What does a minibinder need in order to sit on a CheW domain protein?

The target is a CheW domain protein from Stanieria, a relative of the adaptor that links receptors to a kinase in bacterial chemotaxis. The site is awkward because it is chemically mixed. Exposed strand edges offer backbone hydrogen bonds, greasy patches of isoleucine, leucine, proline and tryptophan want to be covered, and lysines and an arginine sit in between. A binder has to satisfy all three at once. Every structure and every outcome below was computed, and nothing has been measured in the lab.

Target sequence: MIQNYFSVSLSTPWKVALPLTDVETVIKLEPTEIAIIPGIAQFWYGVTNYRGNLLWVLDTEEFFKINSFQVNSLEKLTAVVLTTKIEGITKKVAFTAKGLEGVISIKLDSLSILSTQTKSQFSNSFVSQFQENDILFYLLDVQQLFKELSQKSELLPV

Starting 78-residue minibinder: STYYEEEELSDGSVLFEYYNDDGDDEIMVVILVENLSGSKPVELSDFDPEDIVESFVELVGDSFDPDELLEAIEEYLQ

Structure prediction before any mutation:
């Protein structure tokens, strides 16, 4: 069985494959278009207005605890709008990325399980990996991502 | 394998069209990259605090106290 993924890059060398069925769109937004919300977990950039509705914007690298050596700038953010249904409720999030890599087709029987060391480094949102042409991709489980967001989005103490 | 073509629309957004390379014109996937650029910054006061809290409940469920978040937003906006 072959499935299509939308591949994005985070800070080098991390590449993430997103199930195309969970990708609604891609947006570009300025940091000034995000309203910062007091008292929430630091991996949330905040909220933006998306098609007349609120859309929460995830600092993806902060959430996955990826060490970035890139200089912070006022440059435009790129985010993939991920959507899925959890227990009858449609959920959306803007999943920020450093770059768009394109669409890749993956044979599901060619996937590798994550090593124990890799799983302990990342959240449980990554379920498998795939290597093609010496490029390693980590496959995101979008439903598990939303479950982890629910578990870790405690309010900050006063 | 796949290849893509990009097309800039009249409103400045970009359409990515992904195709199979089997010599057929059939579009496999279409992705629109939307530019949300406004001419004005977005501030917390542009939103109804209750809408923010309701949206967060829908997103993360009951893992937090909604009244505590609402109070934090309203206190910040004083």
């Amino acid at each position: 069985m072959i499935q299509n993924y939308f591949s994005v890059s985070l800070s080098t060398p991390w590449k993430v494959a997103l199930p195309l069925t969970d990708v609604e769109t891609v947006i570009k937004l300025e940091p000034t278009e995000i309203a910062i919300i007091p008292g929430i977990a630091q991996f949330w950039y905040g909220v933006t207005n998306y098609r007349g509705n609120l859309l929460w914007v995830l600092d993806t690298e902060e959430f996955f605890k990826i060490n970035s050596f890139q200089v912070n700038s006022l440059e435009k953010l790129t985010a993939v709008v991920l959507t899925t249904k959890i227990e009858g409720i449609t959920k959306k999030v803007a999943f920020t990325a450093k770059g768009l890599e394109g669409v890749i087709s993956i044979k599901l029987d060619s996937l590798s399980i994550l090593s124990t060391q890799t799983k302990s480094q990342f959240s449980n949102s990554f379920v498998s990996q795939f290597q093609e042409n010496d490029i390693l991709f980590y496959l995101l489980d979008v439903q598990q991502l939303f479950k982890e967001l629910s578990q870790k989005s405690e309010l900050l103490p006063v | 394998s796949t290849y893509y073509e990009e097309e800039e629309l009249s409103d400045g957004s970009v359409l990515f069209e992904y195709y199979n390379d089997d010599g057929d014109d059939e579009i496999m996937v279409v992705i629109l990259v939307e530019n949300l650029s406004g001419s004005k910054p977005v501030e917390l006061s542009d939103f109804d605090p209750e809408d923010i809290v309701e949206s967060f409940v829908e997103l993360v469920g009951d893992s937090f106290d909604p009244d505590e978040l609402l109070e934090a937003i309203e206190e910040y906006l004083q």

In the starting model, the binder's strand 3 (around I31 to N35) paired with the target strand holding V26 and K28. Binder helix 1 covered W44 and W56 of the target, and helix 2 lay near P38 and L155. Each design below was compared with the running best at that point.

The first design was Y18F/L32V/L59M: two strand positions and one in helix 1. It ranked worse, so the start stayed the running best. F18 kept Y18's contacts with target G102 and V103 and added F6, while M59 held everything L59 had touched, including W44, W56 and F146. The visible loss was at V32, which kept its backbone H-bond to T25 but lost the one with V26. That may have contributed, though the three mutations were not separated.

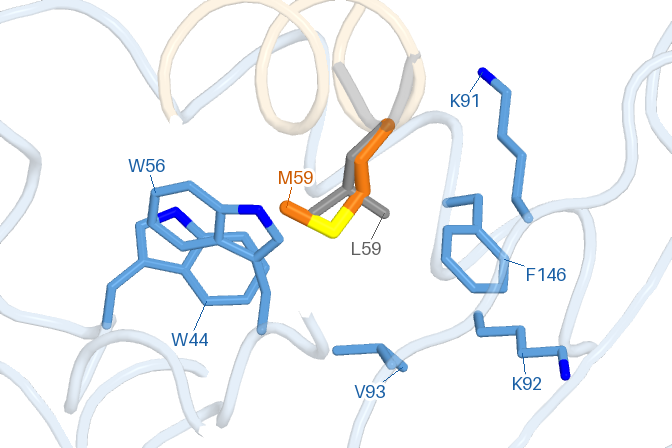
Close-up of L59M, with the old side chain in gray, the new one in orange and target residues including W44, W56 and F146 in blue. These views use one predicted model apiece and draw its polar contacts as dashes; the text goes by what most predictions agree on, which may be fewer bonds.

Next came I52N/Y76M, one mutation in each helix. This design also ranked lower and was dropped. I52 had rested against I37 and W56 of the target, whereas N52 made only glancing contact there. M76 still touched P38, as Y76 had. A likely reason is that polar asparagine is a poor match for a hydrophobic pocket.

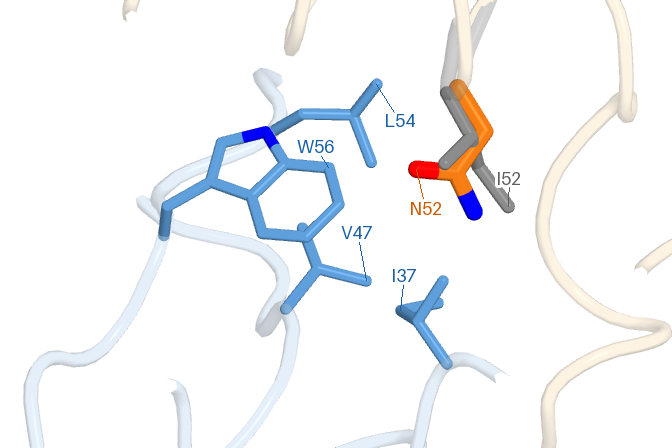
Close-up of I52N with target residues I37, V47, L54 and W56.

M28L/V29A changed two neighbors on strand 3. The pair was computed to be favorable and became the running best. M28 had made only light contact with target N4 and V103, and L28 pressed firmly on both. A29 still reached L20 despite being smaller, and the unchanged E34 gained an H-bond to Y50. The better-seated L28 may be the reason, but the two mutations were never tested apart.

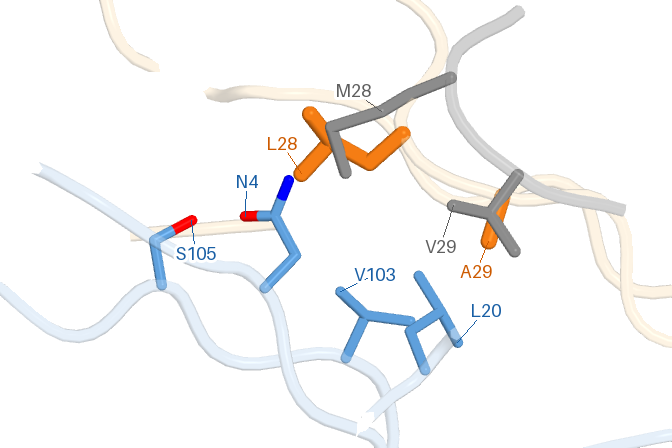
Close-up of M28L and V29A with target residues N4, L20, V103 and S105.

Y18Q/V42Y, on strand 2 and in the loop before helix 1, was built on that new best. It ranked worse. Q18 formed an H-bond to the backbone of V103 but gave up Y18's contacts with F6 and G102. Y42 kept V42's backbone pairing with T32 and its contact with E33, and added N49. Since Y42 lost nothing of its own, the weaker hydrophobic cover from glutamine is the more plausible cause.

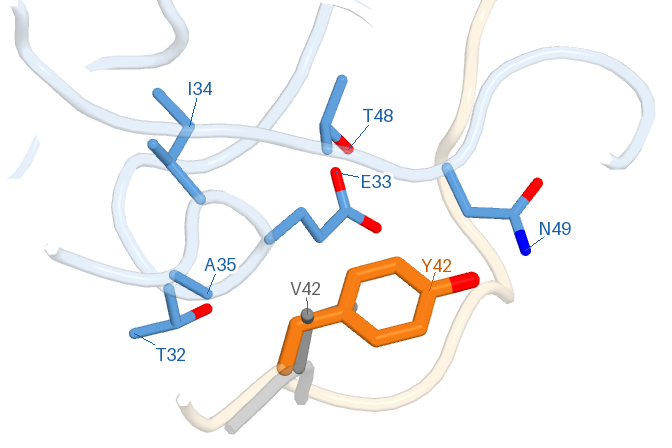
Close-up of V42Y with target residues T32, E33, I34 and N49.

P41A/L44F altered two positions in that same loop, and the design ranked lower. A41 touched T32 a little more firmly than P41 had. F44 shifted from P38, where L44 had sat, to I37. Contacts also disappeared at a distance, including L28 with V103 and F56 with S153. Phenylalanine is as hydrophobic as leucine, so the contacts give no clear explanation.

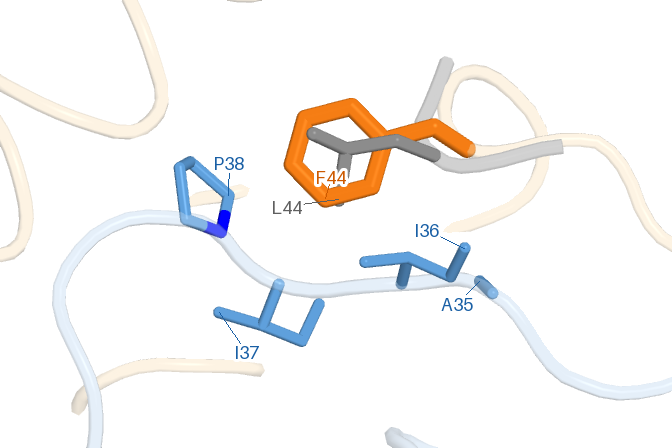
Close-up of L44F with target residues A35, I36, I37 and P38.

L44E/F64Y returned to position 44 and added a change in the loop between the helices. It ranked far worse. E44 lost P38 and only grazed A35 and I36. Y64, in contrast, kept F64's contact with L155 and gained H-bonds to the backbone of S153 and E154. The extra bonds did not rescue the design, perhaps because a charged glutamate fits badly in a greasy patch.

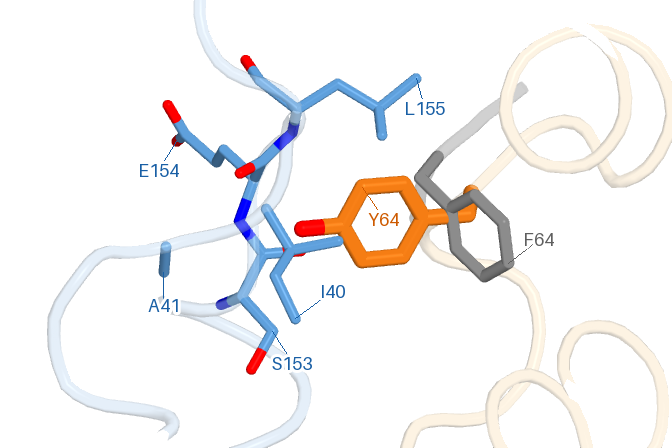
Close-up of F64Y with target residues I40, S153, E154 and L155.

E34D/F56D put aspartate at a strand 3 position and a helix 1 position, and the outcome was again far worse. E34 had paired with the backbone of V26 and K28, bonded to Y50 and formed a salt bridge with R51. F56 had covered I40, W44, W56 and S153. The model gave no trustworthy placement for this variant, so its new contacts can't be read. Swapping an aromatic ring for a charge beside two tryptophans is a reasonable suspect.

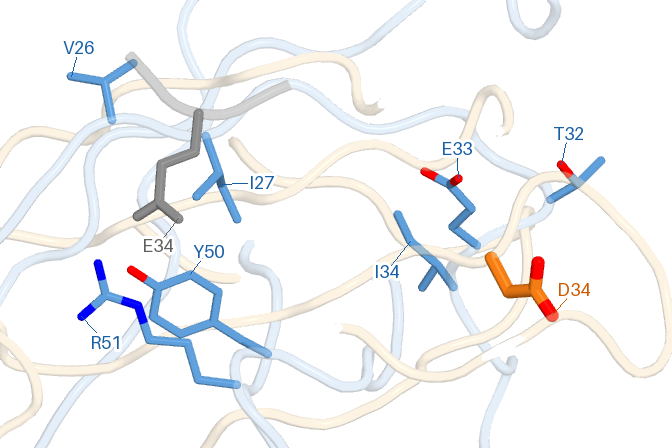
Close-up of E34D, laid onto the earlier design's pose, with target residues V26, Y50 and R51.

D51Y/S55R, both on helix 1, ranked about the same as the running best and was not carried forward. Y51 leaned on L54, which D51 had hardly met. R55 kept S55's contact with L54 but lost its H-bond to W56. The gain and the loss may roughly have cancelled.

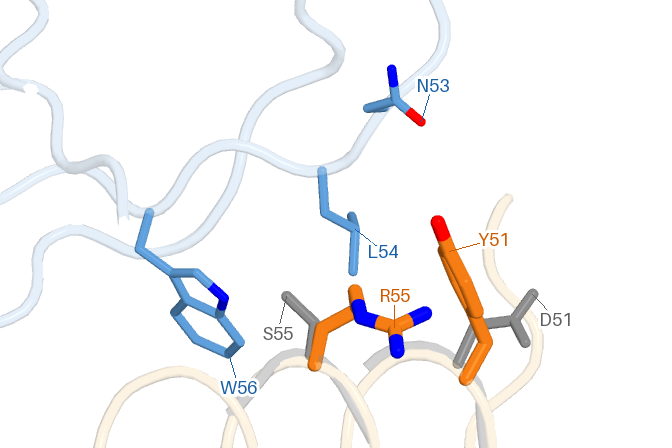
Close-up of S55R and D51Y with target residues N53, L54 and W56.

E34W/L36K/G61N combined strand 3, the loop after it and the loop following helix 1. It was computed to be unfavorable. W34 touched I27, Y50 and R51 but lost the salt bridge and the backbone bond with K28. K36 gave up I27 and its own backbone pairing with K28, though it gained H-bonds to T48 and the backbone of N49. N61 added one to K91. Losing the negative charge opposite R51 probably hurt.

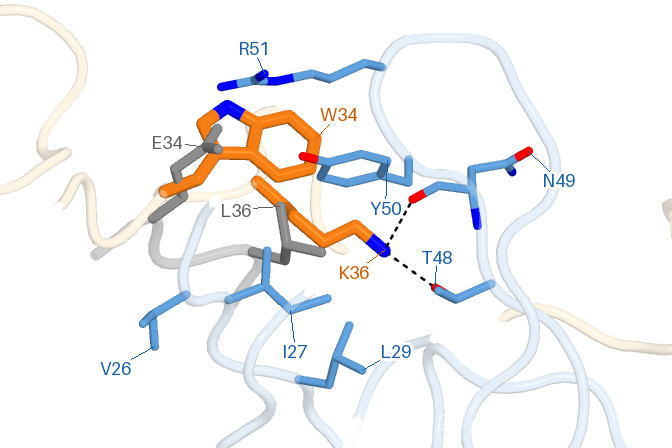
Close-up of E34W and L36K with target residues I27, T48, N49, Y50 and R51.

E34D/F64G tried aspartate at 34 again, with a different partner. The design ranked worse. D34 kept the salt bridge with R51 and the backbone pairing with V26, but lost K28 and Y50. G64 had no side chain to cover L155, as F64 had done. Both mutations shortened a side chain that had been in use, and the result can't be split between them.

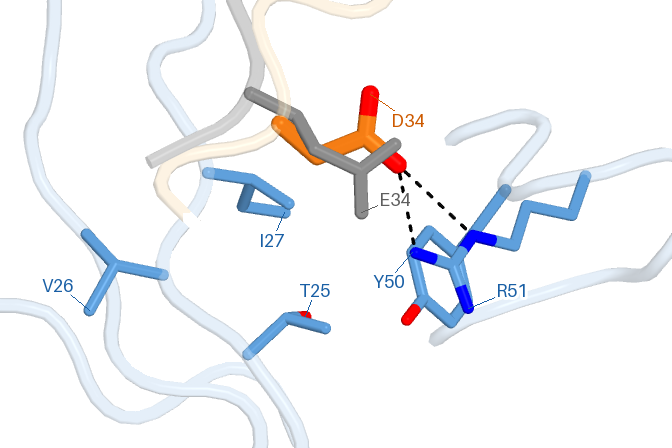
Close-up of E34D with target residues V26, Y50 and R51.

S37R/V60L/L69Y touched the loop after strand 3 and both helices, and it ranked far worse. S37 had an H-bond to K76 of the target, and R37 had no lasting contact at all. L60 reproduced V60's contacts with S150 and S153. Y69 kept L155 but lost I40. Repulsion between arginine and nearby lysine is one possible reason.

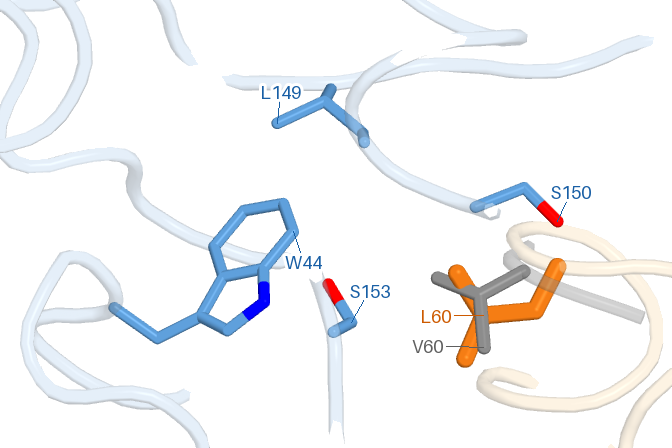
Close-up of V60L with target residues W44, L149, S150 and S153.

L28V/E34P changed two strand 3 positions, and the design ranked lower. V28 made only weak contact with N4 and V103, which L28 had gripped. P34 lost the salt bridge with R51, the H-bond to Y50 and both backbone partners, leaving faint contact with T25 and V26. Proline carries no charge and disrupts strand pairing, which probably mattered, but the shorter V28 could have added to it.

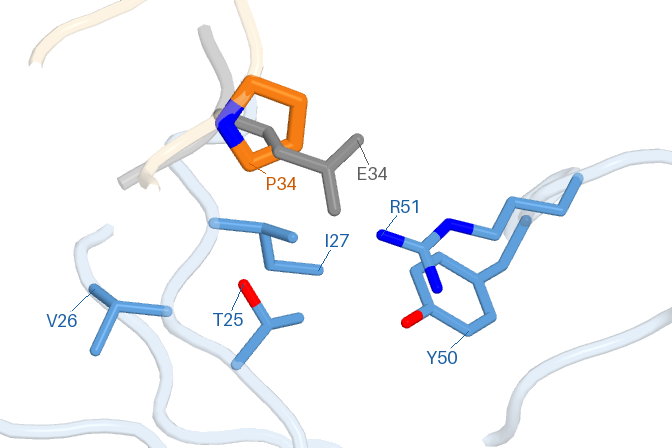
Close-up of E34P with target residues T25, V26, Y50 and R51.

L44R/E68F paired the loop position with one on helix 2. It ranked worse. R44 lost P38 and found no stable partner on the target, while F68 stayed on L155 just as E68 had. A charged side chain seems a poor replacement for leucine beside proline and isoleucines.

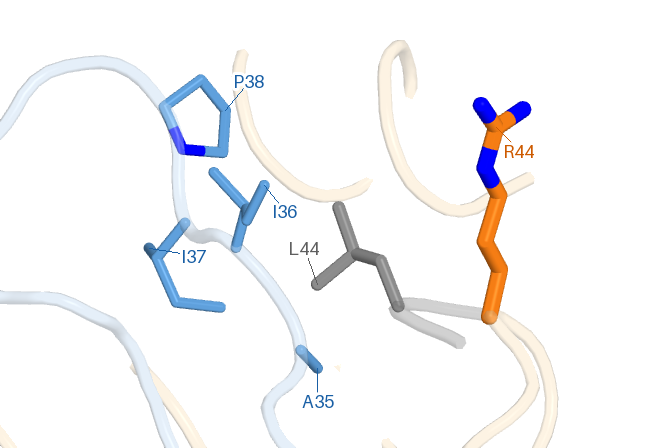
Close-up of L44R with target residues A35, I36, I37 and P38.

T2S/S10E, on strand 1 and in the loop after it, came out level with the running best, which stayed in place. S2 kept T2's H-bond to the backbone of V103. Neither S10 nor E10 had a stable target contact. With so little altered at the interface, a flat result is unsurprising.

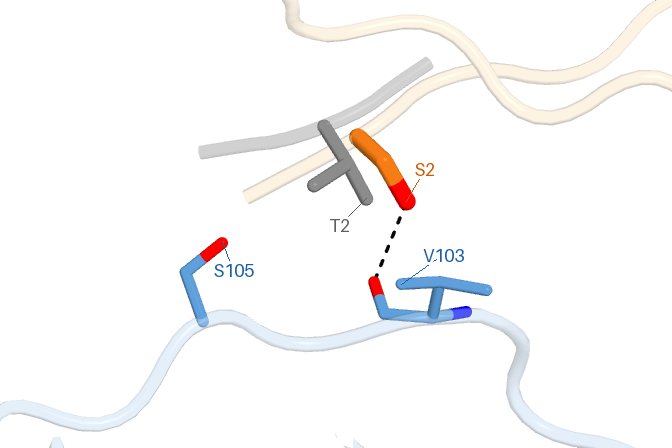
Close-up of T2S with target residues V103 and S105.

T2S/L28F/Y76E also made no real difference, and it was not adopted. This time S2 lost the bond to V103. F28 held N4 and V103 as L28 had, and E76 still touched P38. Several neighboring contacts were lost, among them A29 with L20, and the contacts don't show what offset them.

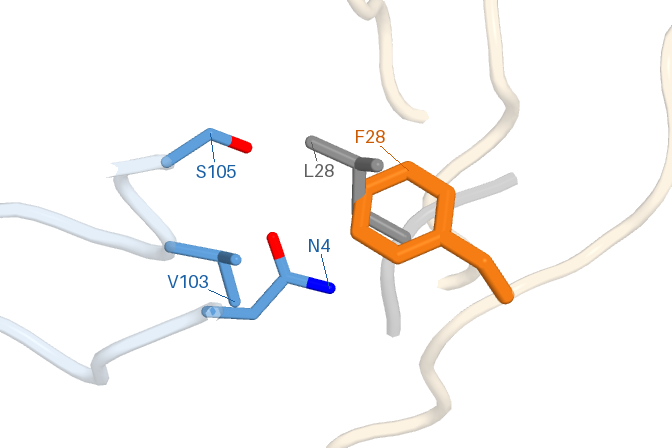
Close-up of L28F with target residues N4, V103 and S105.

L36G/S39G/K40Y rebuilt the loop after strand 3. The design ranked better and replaced the running best. G36 gave up L36's side-chain contacts with I27 and L29 but kept the backbone pairing with K28. G39 formed a backbone H-bond to E33, and the unchanged S37 bonded to E33 too. Y40 touched E33 no more than K40 had. Smaller residues may have let the loop settle closer to E33, though the three mutations came together.

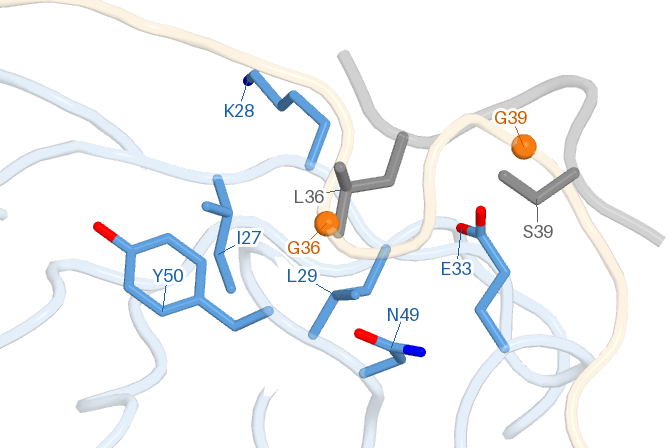
Close-up of L36G and S39G with target residues I27, K28, L29 and E33.

That made M28L/V29A/L36G/S39G/K40Y the overall best, and it ranked better than the start.

Final sequence: STYYEEEELSDGSVLFEYYNDDGDDEILAVILVENGSGGYPVELSDFDPEDIVESFVELVGDSFDPDELLEAIEEYLQ

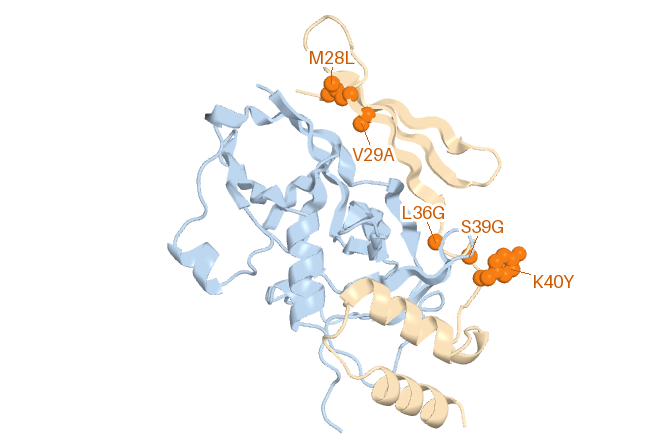
The whole final complex, with the target in pale blue, the binder in pale orange and the side chains that differ from the start as orange spheres.

What do the predictions favor for this target? On strand 3, keep glutamate at 34, facing R51 and pairing with V26 and K28. Aspartate, tryptophan and proline all appeared there in lower-ranked designs, though always with other mutations. The H-bond from E34 to Y50 looks optional, since the final design lacks it. Position 28 wants a side chain that fills the space by N4 and V103: leucine came in with a gain and phenylalanine with no change, while valine touched less.

In the loops, leucine at 44 suits P38. Phenylalanine, glutamate and arginine there all came with losses, so avoid charge in particular. Small residues at 36 and 39 are favored near E33, whereas lysine at 36 and arginine at 37 appeared in losing designs. On the helices, keep I52 and F56 hydrophobic against I37 and the tryptophans, and F64 and L69 over L155. Positions 2, 51 and 55 looked more forgiving. Most of these mutations were tested in groups, so treat each position's lesson as a lead, not a proven rule.